Side-chain swaps in a nanobody designed against a bacterial PIN domain-containing protein

The target was a bacterial PIN domain-containing protein, modelled with this sequence: MRVLLDTHILLWTLSDDPKLSGKARKLIESATEIYISTASFWEMAIKVGLGKLNVDLEGIRDSCLESGFIELPVTFEHAIAVKDLEHHHRDPFDRLIVATTMTEPMKLLTADPMVAKYTSLAILV

The starting nanobody, numbered sequentially along its chain, was: QLQLVESGGGLVQAGGSMRLSCAASRNVKGYTMGWHRQAPGKQRELVAKILAVGPNYADSVKGRFTISRDNTKNTVYLQMNSLKVEDTAVYYCAARLGIKPWGYWGQGTQVTVSS

Predicted starting complex, target first:
Amino acid sequence: MRVLLDTHILLWTLSDDPKLSGKARKLIESATEIYISTASFWEMAIKVGLGKLNVDLEGIRDSCLESGFIELPVTFEHAIAVKDLEHHHRDPFDRLIVATTMTEPMKLLTADPMVAKYTSLAILV
Amino acid sequence: QLQLVESGGGLVQAGGSMRLSCAASRNVKGYTMGWHRQAPGKQRELVAKILAVGPNYADSVKGRFTISRDNTKNTVYLQMNSLKVEDTAVYYCAARLGIKPWGYWGQGTQVTVSS
């Protein structure tokens, strides 16, 4: 199963955060391929610059690579597909991650019920 | 293969300080690095870890111990201040990725705190 992690799931996975559910842990351990969108790094970079997130982004990138996680660059097709999404919320990064999920397609792991409303490809964990 | 070698242990008086080093055989920037200890008759316990989101400590050592890393030297440090007799243990350096178990361990270095 090819799986995309949203930004929160990524951070919780790499930090072994108690917020990461047992369901998410099992899915991550059993997934054939785990993808990380470059949009998640863009989102984190904005939050670091605003002082809302305190992480070493180069360290996160290296942890992704050592873990065998696959970088998924944002494409024209991912970005264009955002125009077709319903408007359940306003977060542009979440909406891009959802559009990416539907365009590839692959499963998306998320802890956010609003993100899960967009597609049956989203797995609420 | 990742190999870890601890150094810096020895005998120190209570109230003293000591710095442990863990040399990694290659770049560990993407790893969670940790120090564990095992006192005689006790289970091995996590003392400190450092990852991209910063360090984390066991309650028993907060404010006294500091974990740090120097990625240019592939080395992780544990600075131990205000040492107590109950800190006496074999200290192990360990590494893991994400939610995986601690998969890489050093041989350990003895720290003995005398009263």

All structures and effects on binding described here were computed predictions, and none was measured.

The first variant carried L97F in CDR3. The starting design had no reliably predicted position on the target, so Leu97 had no assignable partners. The swap scored below the start, and the placement remained too uncertain to suggest why.

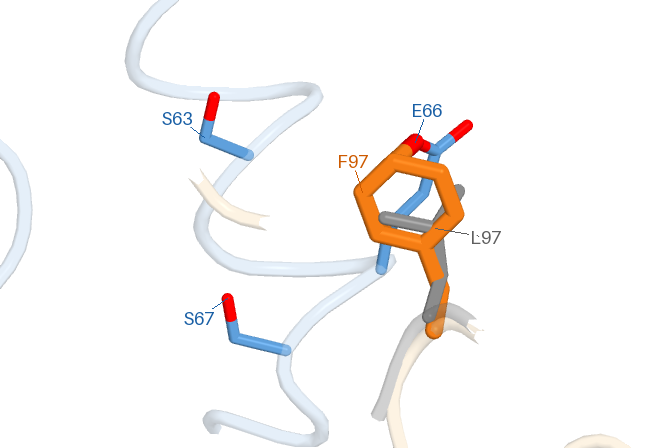
L97F near target Ser63, Glu66 and Ser67 (blue), with the old side chain gray, the new one orange and the old binder overlaid on the new pose. In every panel, a dashed line is a polar contact in that particular model; a bond that most other predictions lack is treated as absent in the text.

I99L rearranged the branching of Ile99, another CDR3 residue with undefined contacts. Its predicted effect relative to the start was negative, and no dependable binding mode emerged.

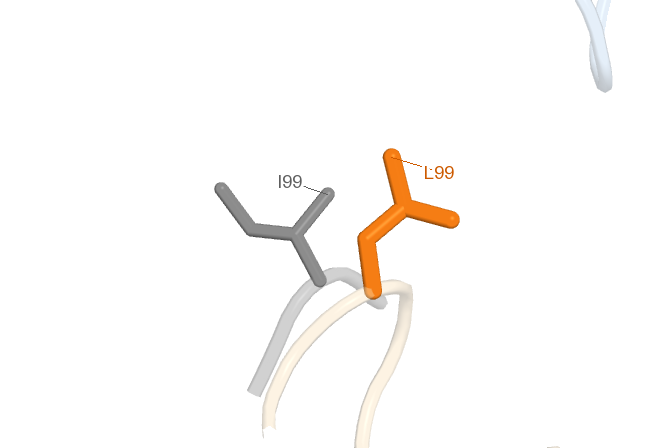
I99L, with the old binder overlaid on the new pose and no target residue near enough to draw.

L97V shortened the still unplaced Leu97. This was expected to hurt, although the complex again could not be modelled with confidence.

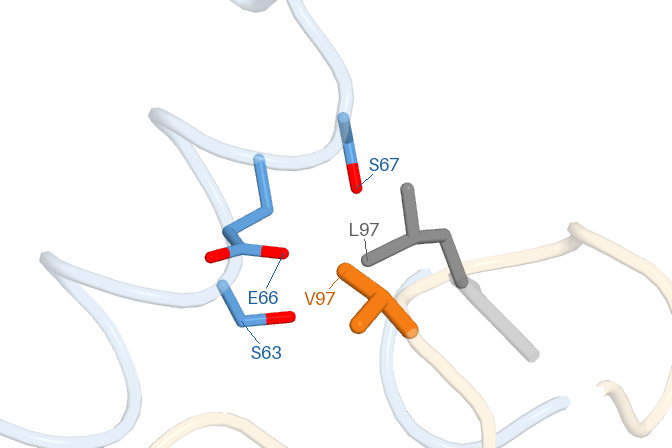
L97V beside target Ser63, Glu66 and Ser67.

R96K and L97K put lysines at neighbouring CDR3 positions, neither with known partners. The pair scored below the start. The pose stayed unresolved, and neither swap could be blamed individually.

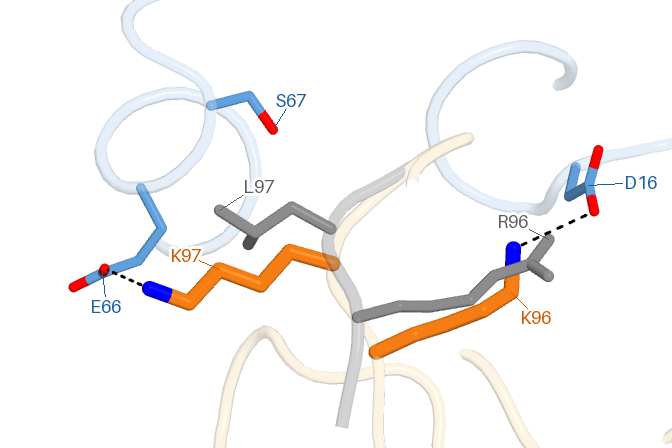
R96K and L97K with target Asp16, Glu66 and Ser67.

I99Q exchanged the unplaced Ile99 for a polar amide. The predicted effect was negative, with no trustworthy contacts to interpret.

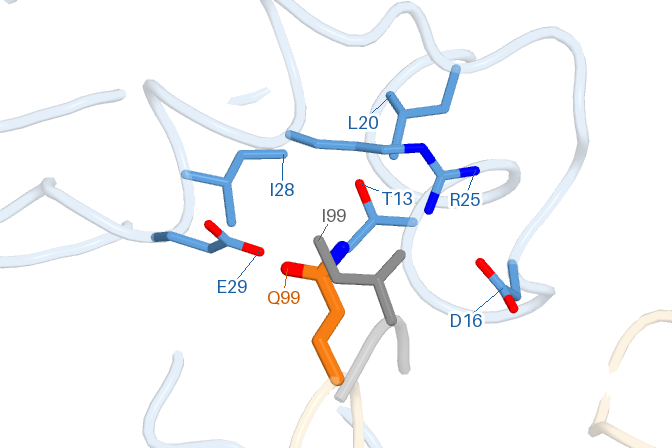
I99Q among target residues including Thr13, Arg25 and Ile28.

G98S added a small hydroxyl-bearing side chain at CDR3 Gly98, whose surroundings were likewise unknown. It scored below the start and left the docking uncertain.

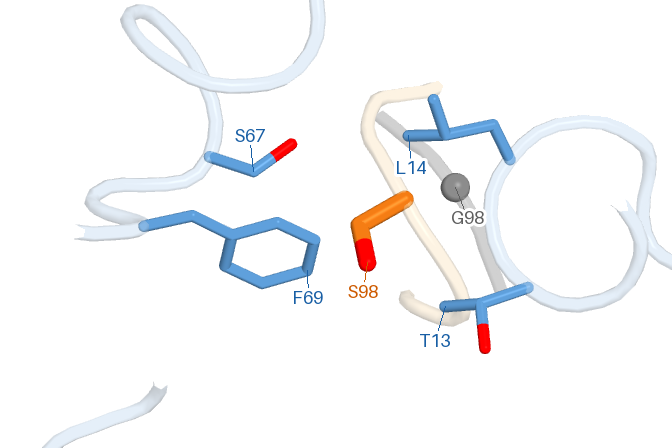
G98S near target Thr13, Leu14, Ser67 and Phe69.

I99K introduced a positive charge in place of Ile99, still without defined partners. It was expected to hurt and gave no settled pose, so the starting design remained the current lead.

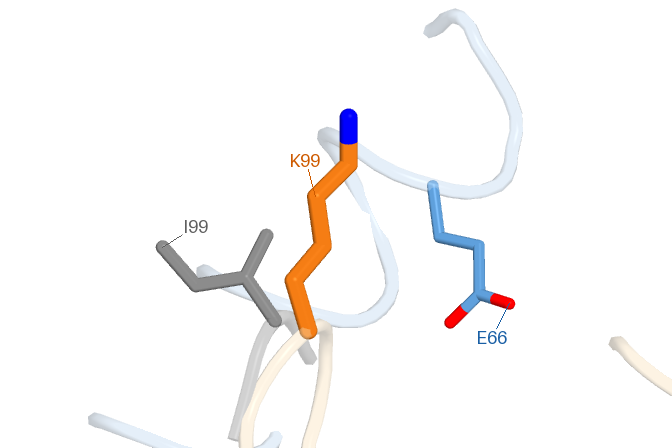
I99K near target Glu66, with the old binder overlaid on the new pose.

K29R replaced CDR1 Lys29, also without assignable contacts, with arginine. The variant scored far above the start and became the current lead. The complex now had a credible pose, in which Arg29 formed salt bridges with target Asp56 and Glu58 and lay against Glu58 and Gly59, where a loop entered a helix. Since the charge was unchanged, the gain probably came from the reach and shape of the guanidinium group, which can engage two carboxylates at once.

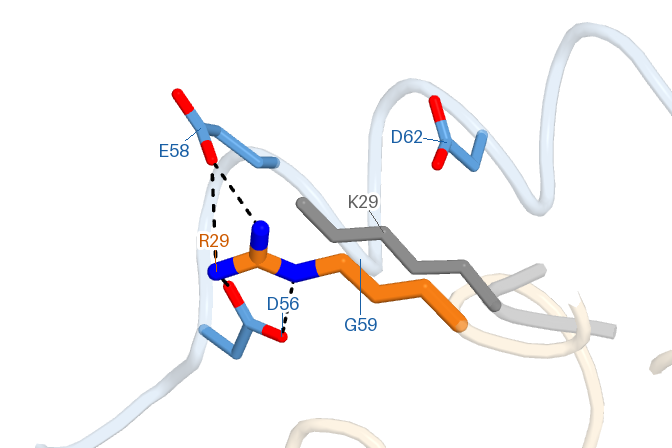
K29R with target Asp56, Glu58, Gly59 and Asp62.

I99K was then made in this background. Ile99 now rested against target Thr13, Asp16, Arg25, Ile28 and Glu29, and shared a main-chain hydrogen bond with Thr13. The predicted effect was strongly negative. The nanobody lost its defined placement, suggesting that this partly nonpolar site accommodated a charge poorly, despite the nearby acids.

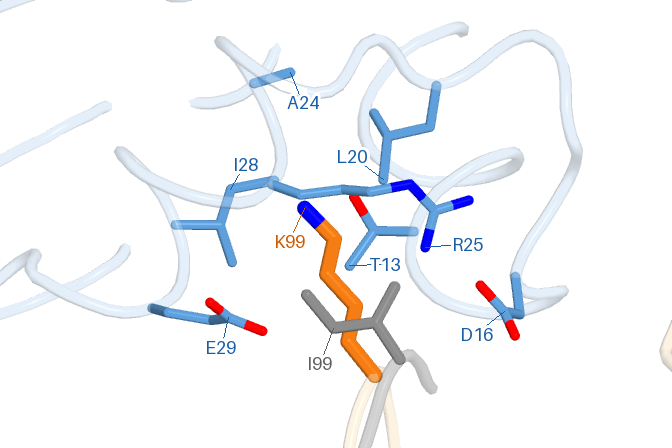
I99K overlaid on the earlier design's pose, near target Thr13, Asp16, Arg25 and Ile28.

R26Y altered CDR1 Arg26, which formed a salt bridge with target Glu66. It scored below the current lead. Tyr26 made no persistent contact, and a new hydrogen bond from binder Tyr31 to Glu66 apparently did not make up for the missing charge pair.

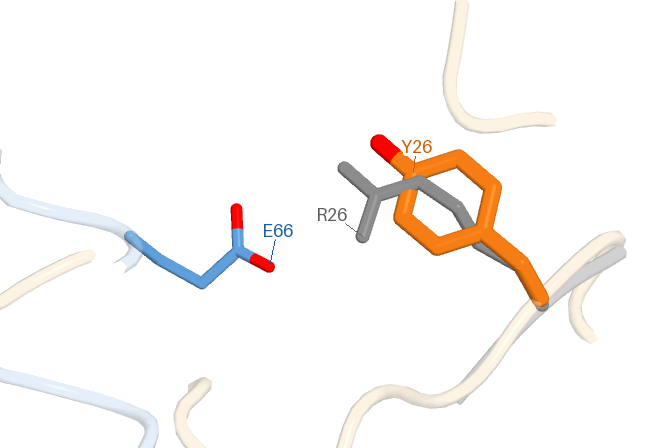
R26Y beside target Glu66.

Y31K replaced the CDR1 tyrosine that leaned on the same target glutamate. This swap was expected to hurt considerably. Lys31 gained a salt bridge with Glu66, but binder Arg26 lost its own, and Ile99 lost its hydrogen bond to target Thr13 and its contact with Arg25. The lysine may have competed with Arg26 and shifted the whole nanobody.

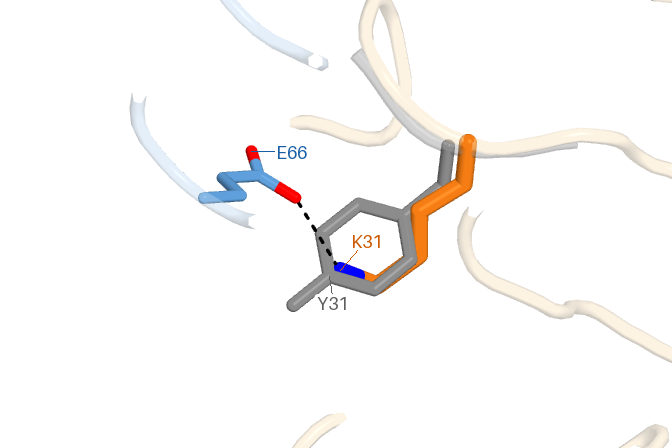
Y31K beside target Glu66.

M33I and R96K were made together. Met33 in CDR1 had no regular target contact, whereas Arg96 lay against target Asp16 and formed a salt bridge with it. The predicted effect was positive, and both swaps passed into the current lead. Ile33 still had no lasting partner, Lys96 kept both interactions with Asp16, and binder Ala52 newly touched target Gly59. A subtle adjustment of the loops was plausible, but neither swap could be credited alone.

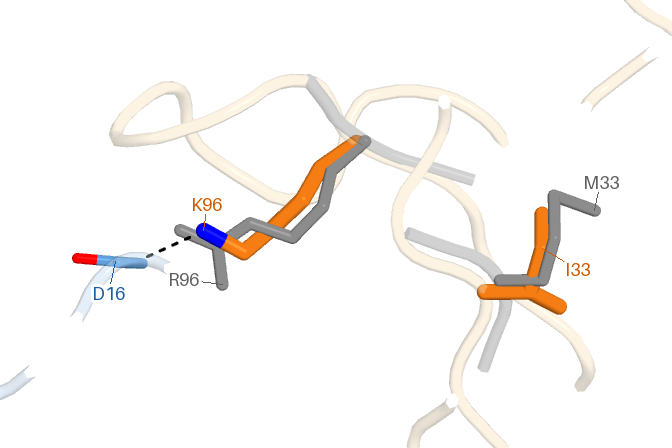
M33I and R96K with target Asp16.

G98V added a branched side chain at Gly98, which only grazed target Thr13, Leu14 and Asp16. It scored far below the current lead. Val98 pressed against Thr13 and Leu14, binder Lys49 gained a salt bridge with Asp16, and binder Val53 reached target Ser15. However, Ile99 lost its hydrogen bond to Thr13, and both it and Lys96 stopped packing against Asp16. The added bulk probably displaced the CDR3 backbone.

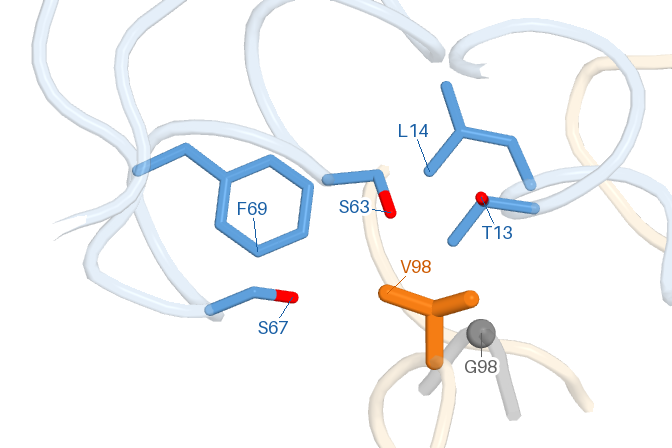
G98V near target Thr13, Leu14, Ser63, Ser67 and Phe69.

I99K was next applied to the updated lead, in which Ile99 retained its hydrogen bond and packing around target Thr13 and Ile28. The predicted effect was strongly negative. Once more the pose became indeterminate, consistent with a need for nonpolar character at this position.

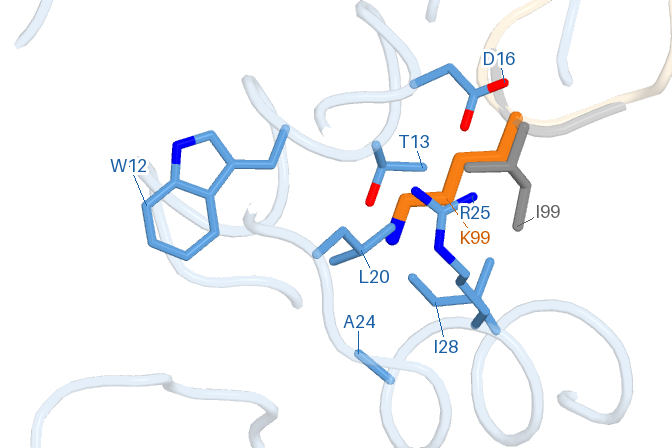
I99K overlaid on the earlier design's pose, near target Trp12, Thr13, Arg25 and Ile28.

R29I put a hydrophobic residue in place of the arginine bridging target Asp56 and Glu58. It was expected to hurt. Ile29 touched only target Asp62, and the loss of both salt bridges was the likely cost on so acidic a surface.

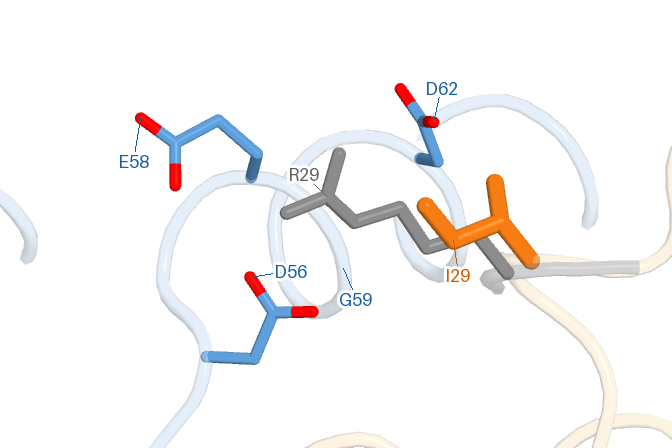
R29I with target Asp56, Glu58, Gly59 and Asp62.

G98I returned to the glycine that skimmed target Thr13, Leu14 and Asp16. The variant scored far below the current lead. Ile98 contacted target Thr13, Leu14, Ser63, Ser67 and Phe69 and made a backbone hydrogen bond to Ser67, while binder Val53 met target Ser15. In exchange, Ile99 lost its bond to Thr13, and binder Tyr31 and Lys96 lost their packing against target Glu66 and Asp16, respectively. As with valine, local contacts seemed to come at the expense of the wider fit.

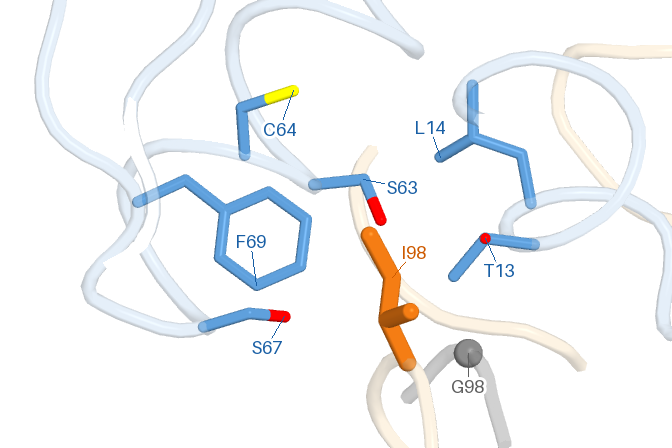
G98I among target residues including Thr13, Leu14, Ser67 and Phe69.

I99W enlarged the residue seated against target Thr13, Asp16, Arg25, Ile28 and Glu29. It scored about level with the current lead and was not carried forward. Trp99 kept the main-chain hydrogen bond and the packing against Thr13 and Ile28, trading the other contacts for target Ser67 and Phe69. Binder Val53 gained contact with Ser15, while Lys96 lost its packing against Asp16. The site appeared to tolerate a larger hydrophobic group when the backbone stayed anchored.

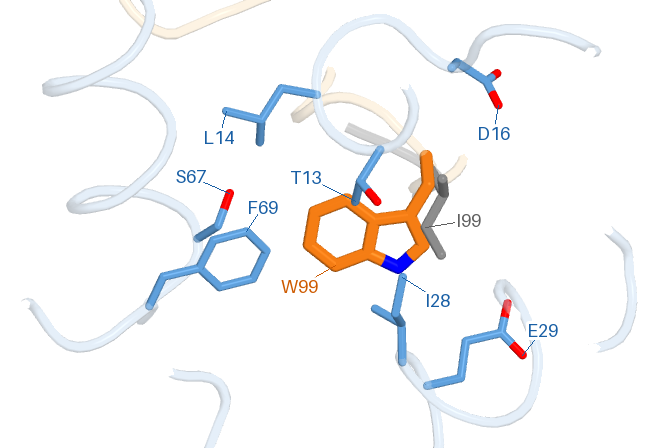
I99W among target residues including Thr13, Ile28, Ser67 and Phe69.

G98V and I99L together changed the lightly contacting glycine and the isoleucine bonded to target Thr13. Their predicted effect was negative. Val98 touched target Thr13 and Leu14, and Leu99 touched Thr13 and Ile28 without the hydrogen bond. Binder Val53 gained Ser15, but Lys96 lost both its packing and its salt bridge with Asp16. The penalty was milder than for G98V alone, so leucine may have partly accommodated the displaced loop.

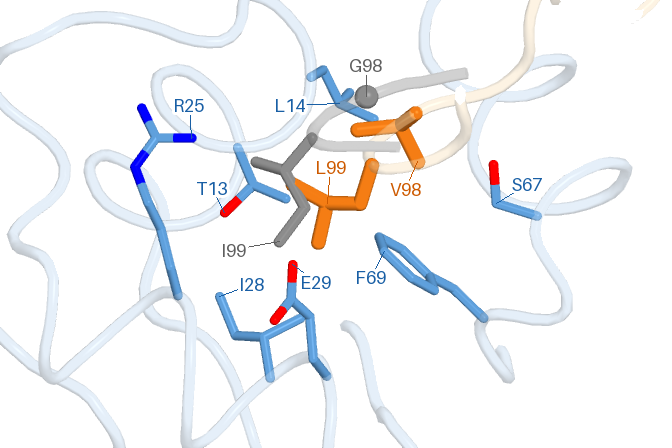
G98V and I99L near target Thr13, Leu14 and Ile28.

L51D placed an acid at CDR2 Leu51, which lay against target Ser15. It was expected to help and became the current lead. Asp51 still touched Ser15, binder Val53 joined it there, and Lys96 lost its packing against Asp16 while keeping the salt bridge. Similar shifts had accompanied lower-scoring variants, so the contacts did not explain the gain.

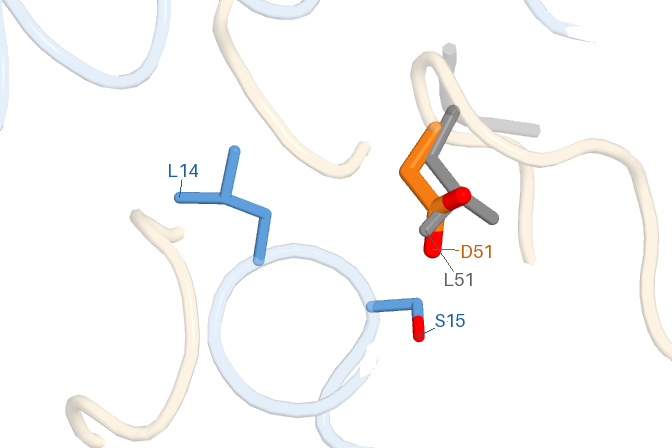
L51D beside target Leu14 and Ser15.

The best design overall combined K29R, M33I, L51D and R96K. It scored far above the start and had a confidently predicted interface. Its sequence was: QLQLVESGGGLVQAGGSMRLSCAASRNVRGYTIGWHRQAPGKQRELVAKIDAVGPNYADSVKGRFTISRDNTKNTVYLQMNSLKVEDTAVYYCAAKLGIKPWGYWGQGTQVTVSS

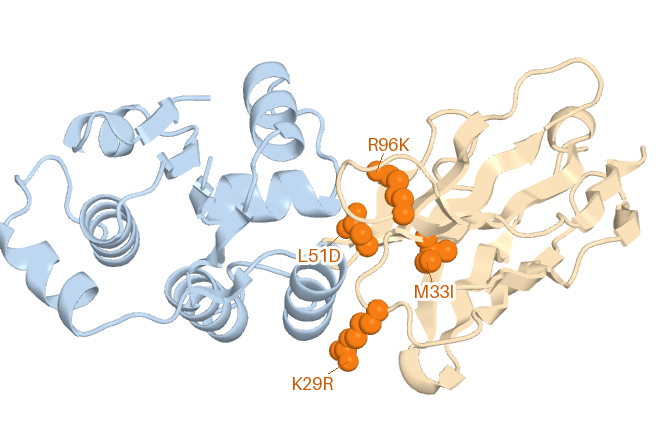
The final complex, with the target pale blue, the binder pale orange and side chains differing from the start shown as orange spheres.

Taken together, the predictions favored a binder that met the target's acidic residues with well-placed positive charges: arginine at 29 for Asp56 and Glu58, arginine at 26 for Glu66, and a basic residue at 96 for Asp16, with lysine retained alongside Ile33. Binder Tyr31 and Leu97 also rested against Glu66, and the Gly30 backbone bonded to target Ser63. In CDR2, aspartate was preferred to leucine at 51, where it surrounded target Ser15 together with Lys49 and Val53, while Ala52 made a main-chain hydrogen bond with target Asp56. In CDR3, the models favored glycine at 98 followed by isoleucine or tryptophan at 99, packed against target Thr13 and Ile28 with its backbone bonded to Thr13. They argued against side chains at 98, lysine or glutamine at 99, a competing positive charge at 31 and removal of either CDR1 arginine, even where such swaps added contacts of their own.